A nanobody against the ACB domain of rice acyl-CoA-binding domain-containing protein 4

The binder covers a mostly helical surface, edged by loops, on the ACB domain of acyl-CoA-binding domain-containing protein 4 from Oryza sativa subsp. japonica. Charged, polar and hydrophobic side chains sit close together there. Every structure and every effect on binding below is computed rather than measured.

Target: LDEEFSAASAFVAASAASGTSVPEQAQLQLYGLYKIATEGPCTAPQPSALKLKARAKWNAWHKLGAMPTEEAMQKYITVVDELFPNWSM

Starting nanobody: QVQLQESGGGLVQAGGSLRLSCAASGSISSHLSMGWYRQAPGKEREFVAAILSDGFTAYADSVKGRFTISRDNAKNTVYLQMNSLKPEDTAVYYCAVIRVFDDEDDYWGQGTQVTVSS

The two are predicted to dock like this:
Amino acid sequence: LDEEFSAASAFVAASAASGTSVPEQAQLQLYGLYKIATEGPCTAPQPSALKLKARAKWNAWHKLGAMPTEEAMQKYITVVDELFPNWSM
Amino acid sequence: QVQLQESGGGLVQAGGSLRLSCAASGSISSHLSMGWYRQAPGKEREFVAAILSDGFTAYADSVKGRFTISRDNAKNTVYLQMNSLKPEDTAVYYCAVIRVFDDEDDYWGQGTQVTVSS
Repeated sequence: LDEEFSAASAFVAASAASGTSVPEQAQLQLYGLYKIATEGPCTAPQPSALKLKARAKWNAWHKLGAMPTEEAMQKYITVVDELFPNWSM
Repeated sequence: QVQLQESGGGLVQAGGSLRLSCAASGSISSHLSMGWYRQAPGKEREFVAAILSDGFTAYADSVKGRFTISRDNAKNTVYLQMNSLKPEDTAVYYCAVIRVFDDEDDYWGQGTQVTVSS
């Protein structure tokens, strides 16, 4: 599981660097799941509503609550499978 | 690339209403984060309102309760309903696409003039 999650997150990072278009909703979902998988539940303070980009990222992480690390890893991989069929090949 | 087409500006008496529209086209993923900014002559551009891809809305304190931002996701169009307009709302209003995960500049429209007479 950890190895597949690491591979999936590396693939996502590489795709972003190459300019691959991913819907922002999916990017937010992946961001929140990644933060749970690597840092656990959100303990960061809520950014000001006027700091729009920081607030969007915080919301994506915070709304996942206390999701277990392994569940976050599995969901992350599932989202990557949906966005990039055959990514692991 | 995204292109933004603004409309709905004009001249209106104080206390009146206007509805601005901004249609996004081009290489679009669904559920764009979009917002409105405004700039009066000799002033810095200031935030007015935004609606993010997840539906979160934010407003500047100066327009809360008077302006409402909304979106038609099927058309990638955002609207700004401006009620109870005041002379201090006079400005060029710009639509922008807000890119949460991109360090590059946001996409901006050409602006539409709103003039509120007393």

Numbering is sequential along each chain, without an antibody scheme. Each round edits the binder and is compared with the best design so far, and edits carry forward only when they improve on it.

Problem 1. Should S29T with S53P and D106V be considered a predicted gain-of-binding variant?

Solution. No, it is predicted to lose much binding, and no reliable complex emerges. Binder S53 in CDR2 hydrogen-bonds to target E24 and, through a backbone contact, Q25. Proline lacks both its hydroxyl and its backbone NH. Valine cannot keep the salt bridge from D106 in CDR3 to target K53. Either loss could matter, whereas S29 in CDR1 only grazes target P23.

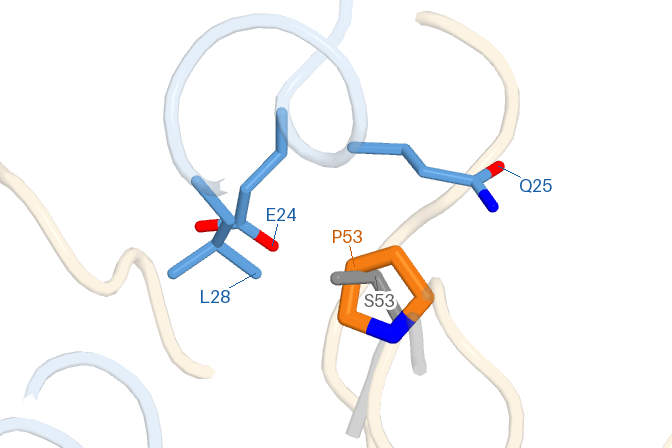
S53P beside target E24, Q25 and L28, with the old side chain gray, the new one orange and target residues blue. Throughout, dashed lines are the polar contacts of just the one model drawn; the description keeps to bonds found in a majority of the models.

Problem 2. Is the F56L, F101T variant expected to outperform the starting design at binding?

Solution. No, it underperforms badly in the prediction, with no dependable placement. F56 in CDR2 rests on target A49 and R55, while F101 in CDR3 nestles among target E24, Q27, L28, Y31 and K57. Smaller replacements probably leave gaps, though their effects cannot be separated.

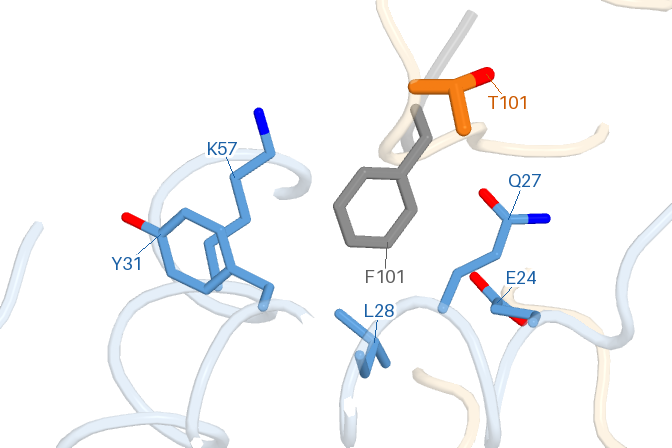
F101T with target E24, Q27, L28, Y31 and K57.

Problem 3. Would the binder be predicted to bind better or worse after H31N, S33Y and S53K?

Solution. Worse, apparently, and its position becomes uncertain. In CDR1, H31 lies against target Q25, and S33 joins binder S53 in hydrogen-bonding to target E24. Tyrosine and lysine may be too large for the serines' places, even though lysine complements the glutamate's charge.

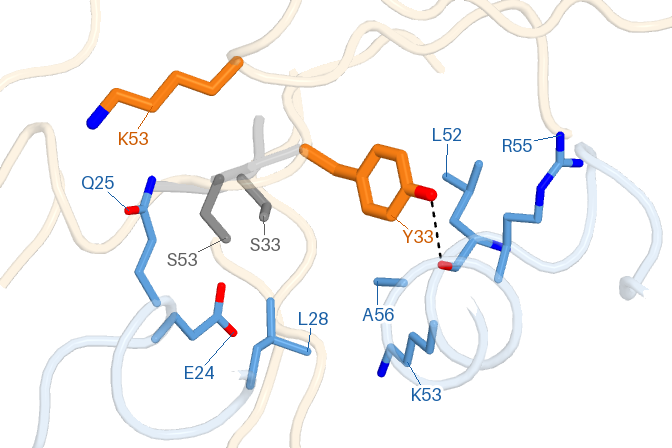
S33Y and S53K with nearby target residues, including E24, Q25 and L28.

Problem 4. How should S29L with R99G rank against the starting design in predicted binding?

Solution. Below it, with no trustworthy model of the complex. Binder S29 has little contact to lose, but R99 in CDR3 makes a backbone hydrogen bond to target K53. Glycine could loosen that loop, although the leucine may also contribute.

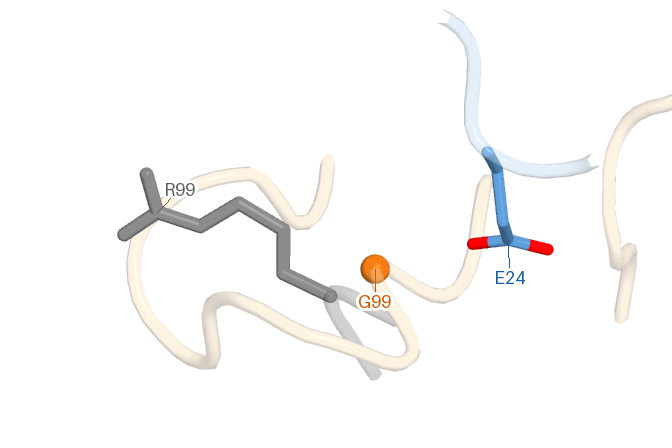
R99G with target E24.

Problem 5. Do S29H and H31N make a predicted gain-of-binding variant?

Solution. Yes, it gains predicted binding, and both edits carry forward. Where serine only brushed target P23, binder H29 reaches far enough to hydrogen-bond to target S21 and lie against V22 and P23. Binder N31 turns simple packing on target Q25 into a hydrogen bond. Either or both may explain the gain.

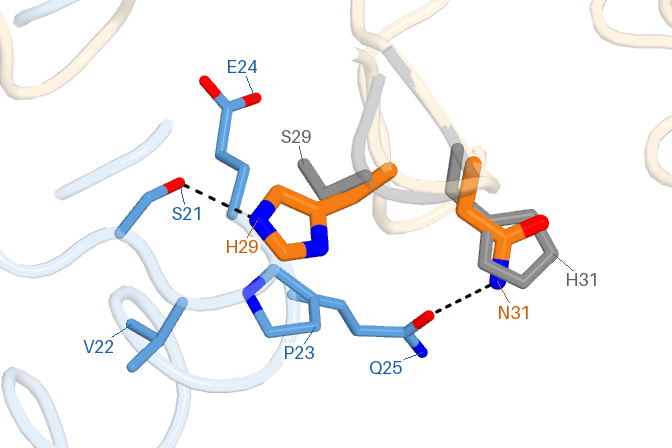
S29H and H31N with target S21, V22, P23, E24 and Q25.

Problem 6. Is the S53N, V100E variant expected to outperform the best design so far?

Solution. No, it falls far short in predicted binding and finds no convincing fit. V100 in CDR3 sits against target E24, K53, A56 and K57, with a backbone hydrogen bond to E24. Glutamate would bring like charges together there, while asparagine may disturb binder S53's bond to the same E24.

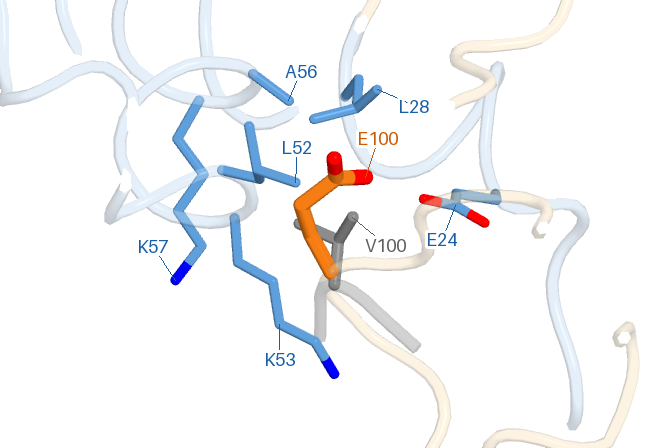
V100E with target E24, L28, L52, K53, A56 and K57.

Problem 7. Would predicted binding be better or worse after L52Y and S53D?

Solution. Much worse, apparently, leaving no reliable contacts to inspect. Binder L52 in CDR2 meets target A56, where tyrosine may be too bulky. Aspartate at binder position 53 replaces a hydrogen-bond donor with a charge that could repel target E24.

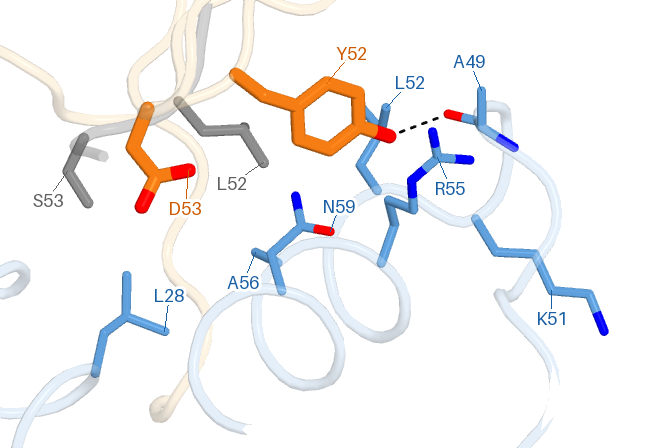
L52Y and S53D with target residues including L28, L52, R55 and A56.

Problem 8. Where should the L52V, F56P, F101G variant rank in predicted binding?

Solution. Far below the best design so far, with its placement unresolved. All three edits shrink binder side chains that touch the target: L52 at A56, F56 at A49 and R55, and F101 around L28 and Y31. Lost packing is a plausible cause, and proline and glycine may also reshape their loops.

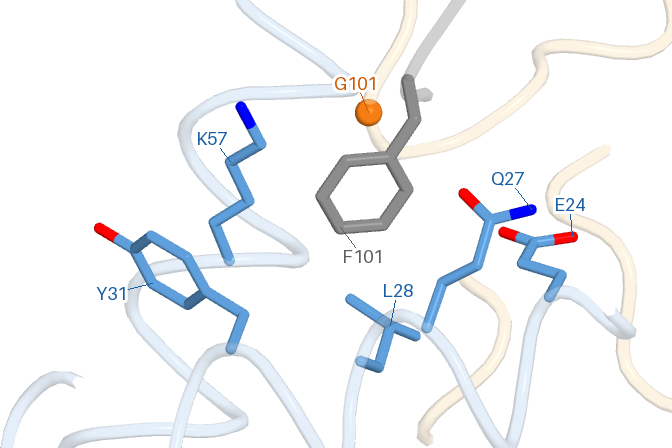
F101G with target E24, Q27, L28, Y31 and K57.

Problem 9. Should H29F, A58F and Y59S together count as a predicted gain of binding?

Solution. No, predicted binding is about neutral, so the edits are left behind. Binder F29 gives up histidine's contacts with target S21, V22 and P23. In CDR2, F58 trades alanine's contact with target A49 for L52 and R55, and S59 loses a faint touch on target L50. Elsewhere, binder D54 gains a salt bridge to target K63, binder F56 shifts from target R55 to N59, and framework F47 leaves target L50. Gains and losses seem to cancel.

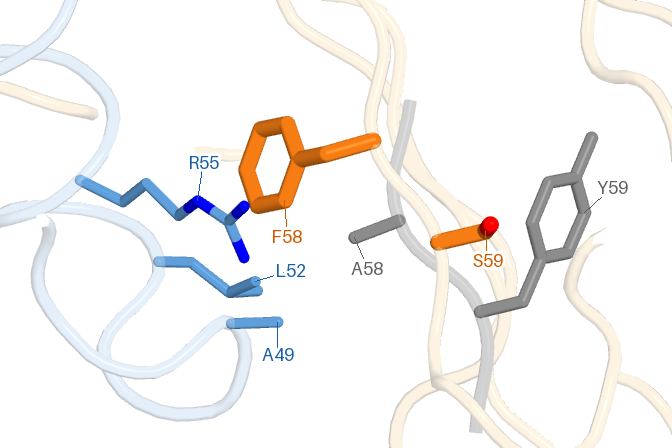
A58F and Y59S with target A49, L52 and R55.

Problem 10. Is the F101N variant predicted to outperform the best design so far?

Solution. No, it underperforms by a wide predicted margin, and no credible complex forms. This lone edit isolates binder F101. A small polar amide probably cannot replace a broad ring against target L28, Y31 and the hydrocarbon stem of K57.

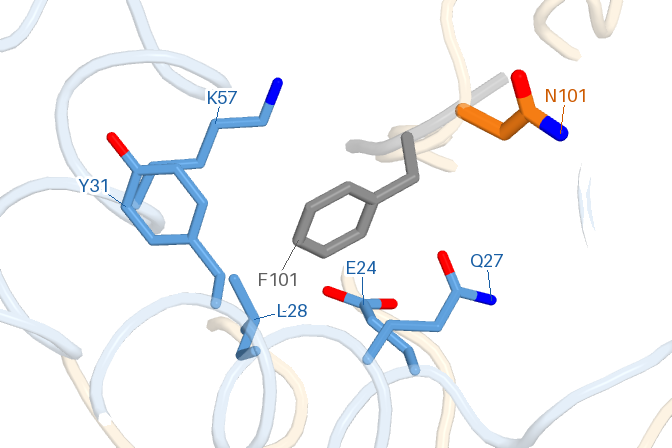
F101N with target E24, Q27, L28, Y31 and K57.

Problem 11. Would the binder be expected to bind better or worse after F56T and F101L?

Solution. Much worse, apparently, with no settled orientation. Leucine keeps binder position 101 hydrophobic but lacks the flat ring that meets target L28 and Y31. Threonine also removes the ring beside target A49 and R55, so the cause remains ambiguous.

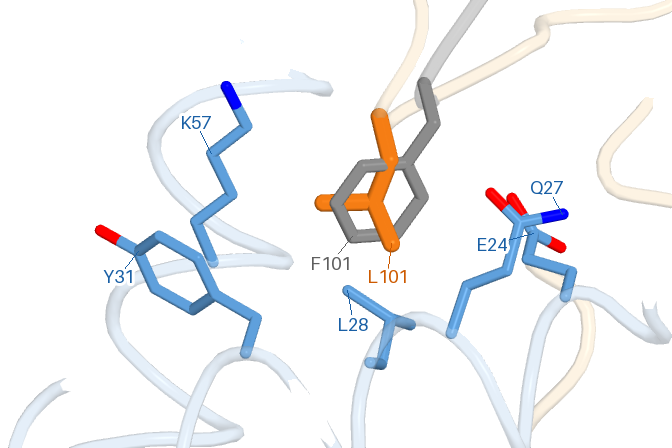
F101L with target E24, Q27, L28, Y31 and K57.

Problem 12. How should Y59L with F101Y rank in predicted binding?

Solution. Far below the best design so far, and the modelled complex is unreliable. Tyrosine keeps the ring at binder position 101, but its hydroxyl may not fit among target Q27, L28 and Y31. Binder Y59 hardly reaches target L50, though its replacement could act indirectly.

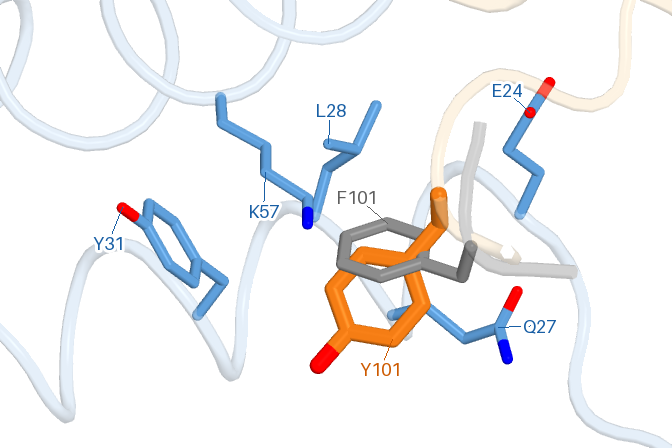
F101Y with target E24, Q27, L28, Y31 and K57.

Problem 13. Is F101V with D106V a predicted gain-of-binding variant?

Solution. No, the predicted loss is large, and the binder cannot be placed with confidence. One valine is probably too short to span target L28 and Y31, and the other removes the charge that pairs with target K53.

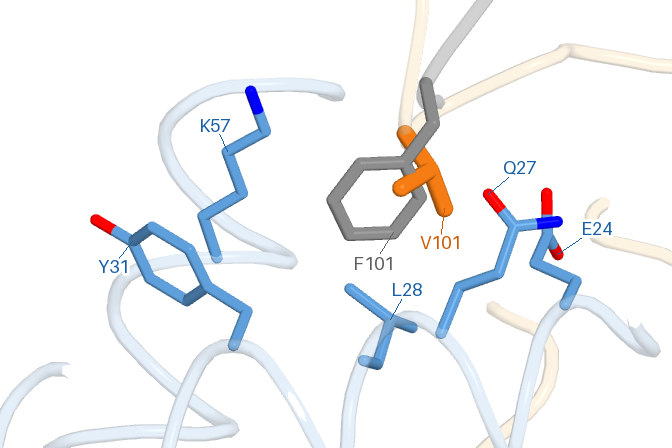
F101V with target E24, Q27, L28, Y31 and K57.

Problem 14. Is the L32N, V100I variant expected to outperform the best design so far?

Solution. Yes, it outperforms in predicted binding, and both edits stay. Binder I100 keeps valine's packing on target E24, K53, A56 and K57, and its extra carbon may fill the space better, although the backbone bond to E24 disappears. In CDR1, N32 just reaches target E24, where leucine had no lasting contact. Binder H29 adds a bond to the backbone of target S21, while binder N31 loses its bond to Q25. Neither edit can take sole credit.

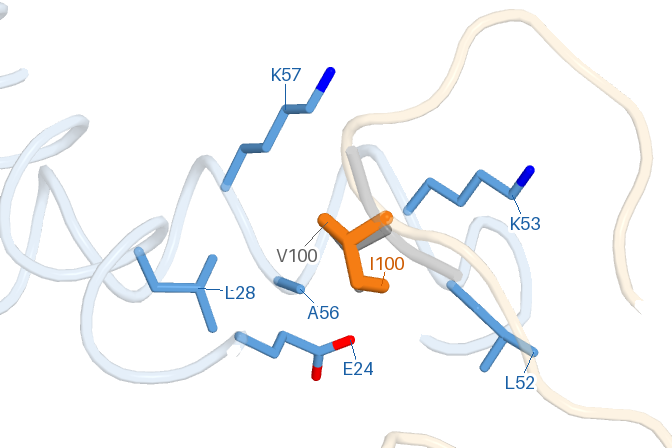
V100I with target E24, L28, L52, K53, A56 and K57.

Problem 15. Would predicted binding be better or worse after R99V?

Solution. Better, and the edit is kept. The backbone hydrogen bond to target K53 survives, so it does not need arginine. Binder S33 gains a backbone bond to target E24, and binder S53 now packs against Q25. The benefit looks indirect: branched valine may steady CDR3, or removing a positive charge may ease the approach to the target's lysines.

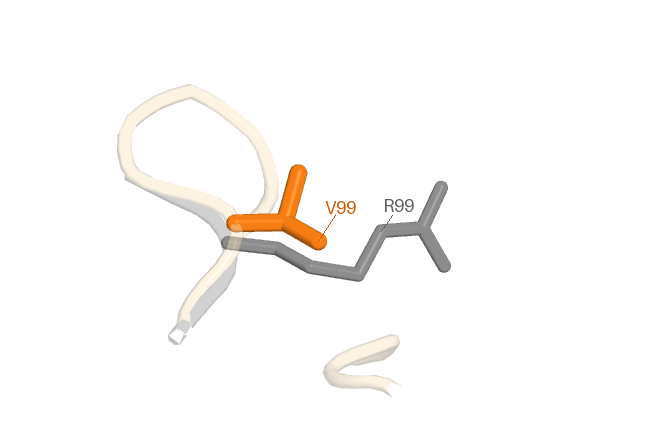
R99V, with no target residue close enough to be drawn.

Problem 16. Where should the D54E, F101M variant rank in predicted binding?

Solution. Far below the best design so far. Binder M101 retains target Q27, Y31 and K57 but loses L28, suggesting that a flexible chain fills this site less well than the ring. In CDR2, E54 merely swaps faint contacts with target Q25 and N59 for equally faint ones with Q25 and L28, though it may share the blame.

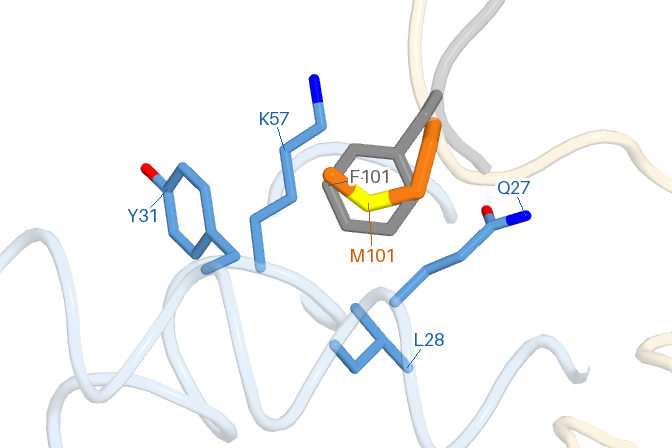
F101M with target Q27, L28, Y31 and K57.

Problem 17. Should I98K be considered a predicted gain-of-binding variant?

Solution. No, this single edit brings a large predicted loss and no dependable complex. I98 in CDR3 leans on target K53. Lysine replaces a compact hydrophobic partner with a positive charge that probably repels it.

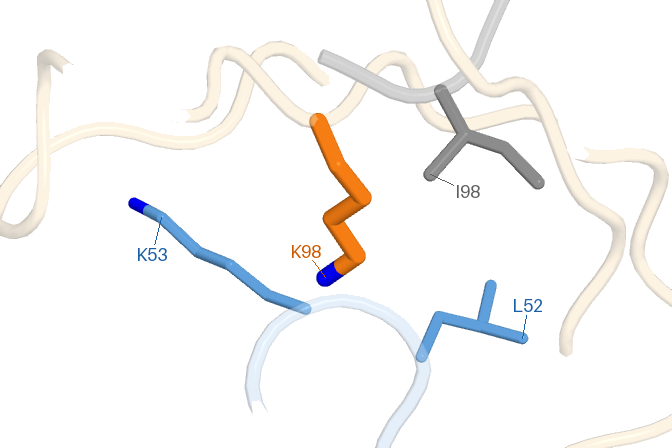
I98K with target L52 and K53.

Problem 18. Is the F56E, T57I, D105Y variant expected to outperform the best design so far?

Solution. Yes, it outperforms in predicted binding, and all three edits stay. Binder E56 gives up the ring's contact with target A49 but still lies along R55, adding a salt bridge to it and a hydrogen bond to target N59. Binder A58 picks up contact with A49. Position 57 in CDR2 has no steady target contact before or after, and Y105 in CDR3 only skims target K53, where aspartate made no lasting contact. The glutamate offers the clearest explanation, but it is not tested alone.

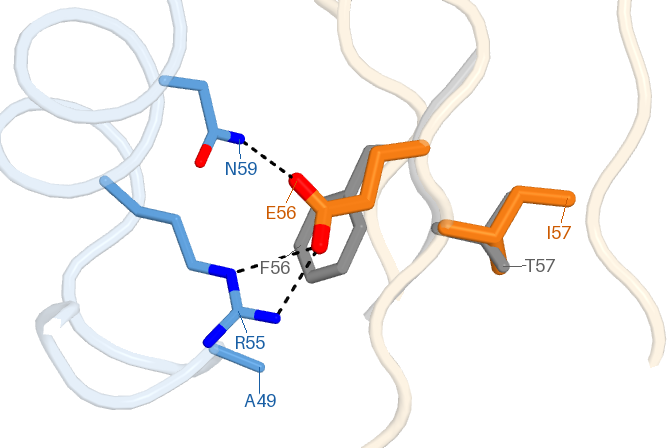
F56E and T57I with target A49, R55 and N59.

The best design overall carries S29H, H31N, L32N, F56E, T57I, R99V, V100I and D105Y. It is predicted to bind far better than the starting nanobody, with a confidently modelled interface.

Final design: QVQLQESGGGLVQAGGSLRLSCAASGSIHSNNSMGWYRQAPGKEREFVAAILSDGEIAYADSVKGRFTISRDNAKNTVYLQMNSLKPEDTAVYYCAVIVIFDDEYDYWGQGTQVTVSS

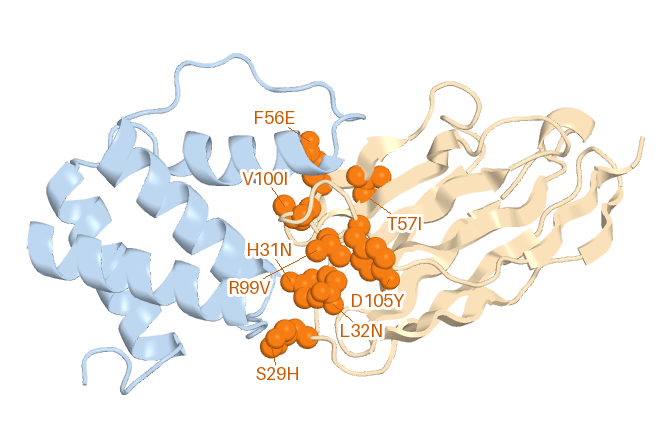
The final complex, with the target pale blue, the binder pale orange and side chains that differ from the start shown as orange spheres.

The predictions favor a hydrophobic CDR3 on this target. Keep binder F101 against target Q27, L28, Y31 and K57, since every variant replacing it fares far worse, although only asparagine is tested alone. Binder I98 and I100 provide branched packing around target K53, A56 and K57, valine improves on arginine at binder position 99, and binder D106 pairs with K53.

Around this core, the models favor small hydrogen-bonding serines at binder positions 33 and 53 for target E24, histidine at 29 for the target's S21 to P23 loop, and glutamate at 56 for target R55 and N59. Binder F47, A50 and L52 cover target L52 with hydrophobic side chains. The results argue against lysine at binder position 98 and, less firmly because those edits come in groups, against acids facing target E24, bulk in place of the two serines, and glycine or proline in the contacting loops.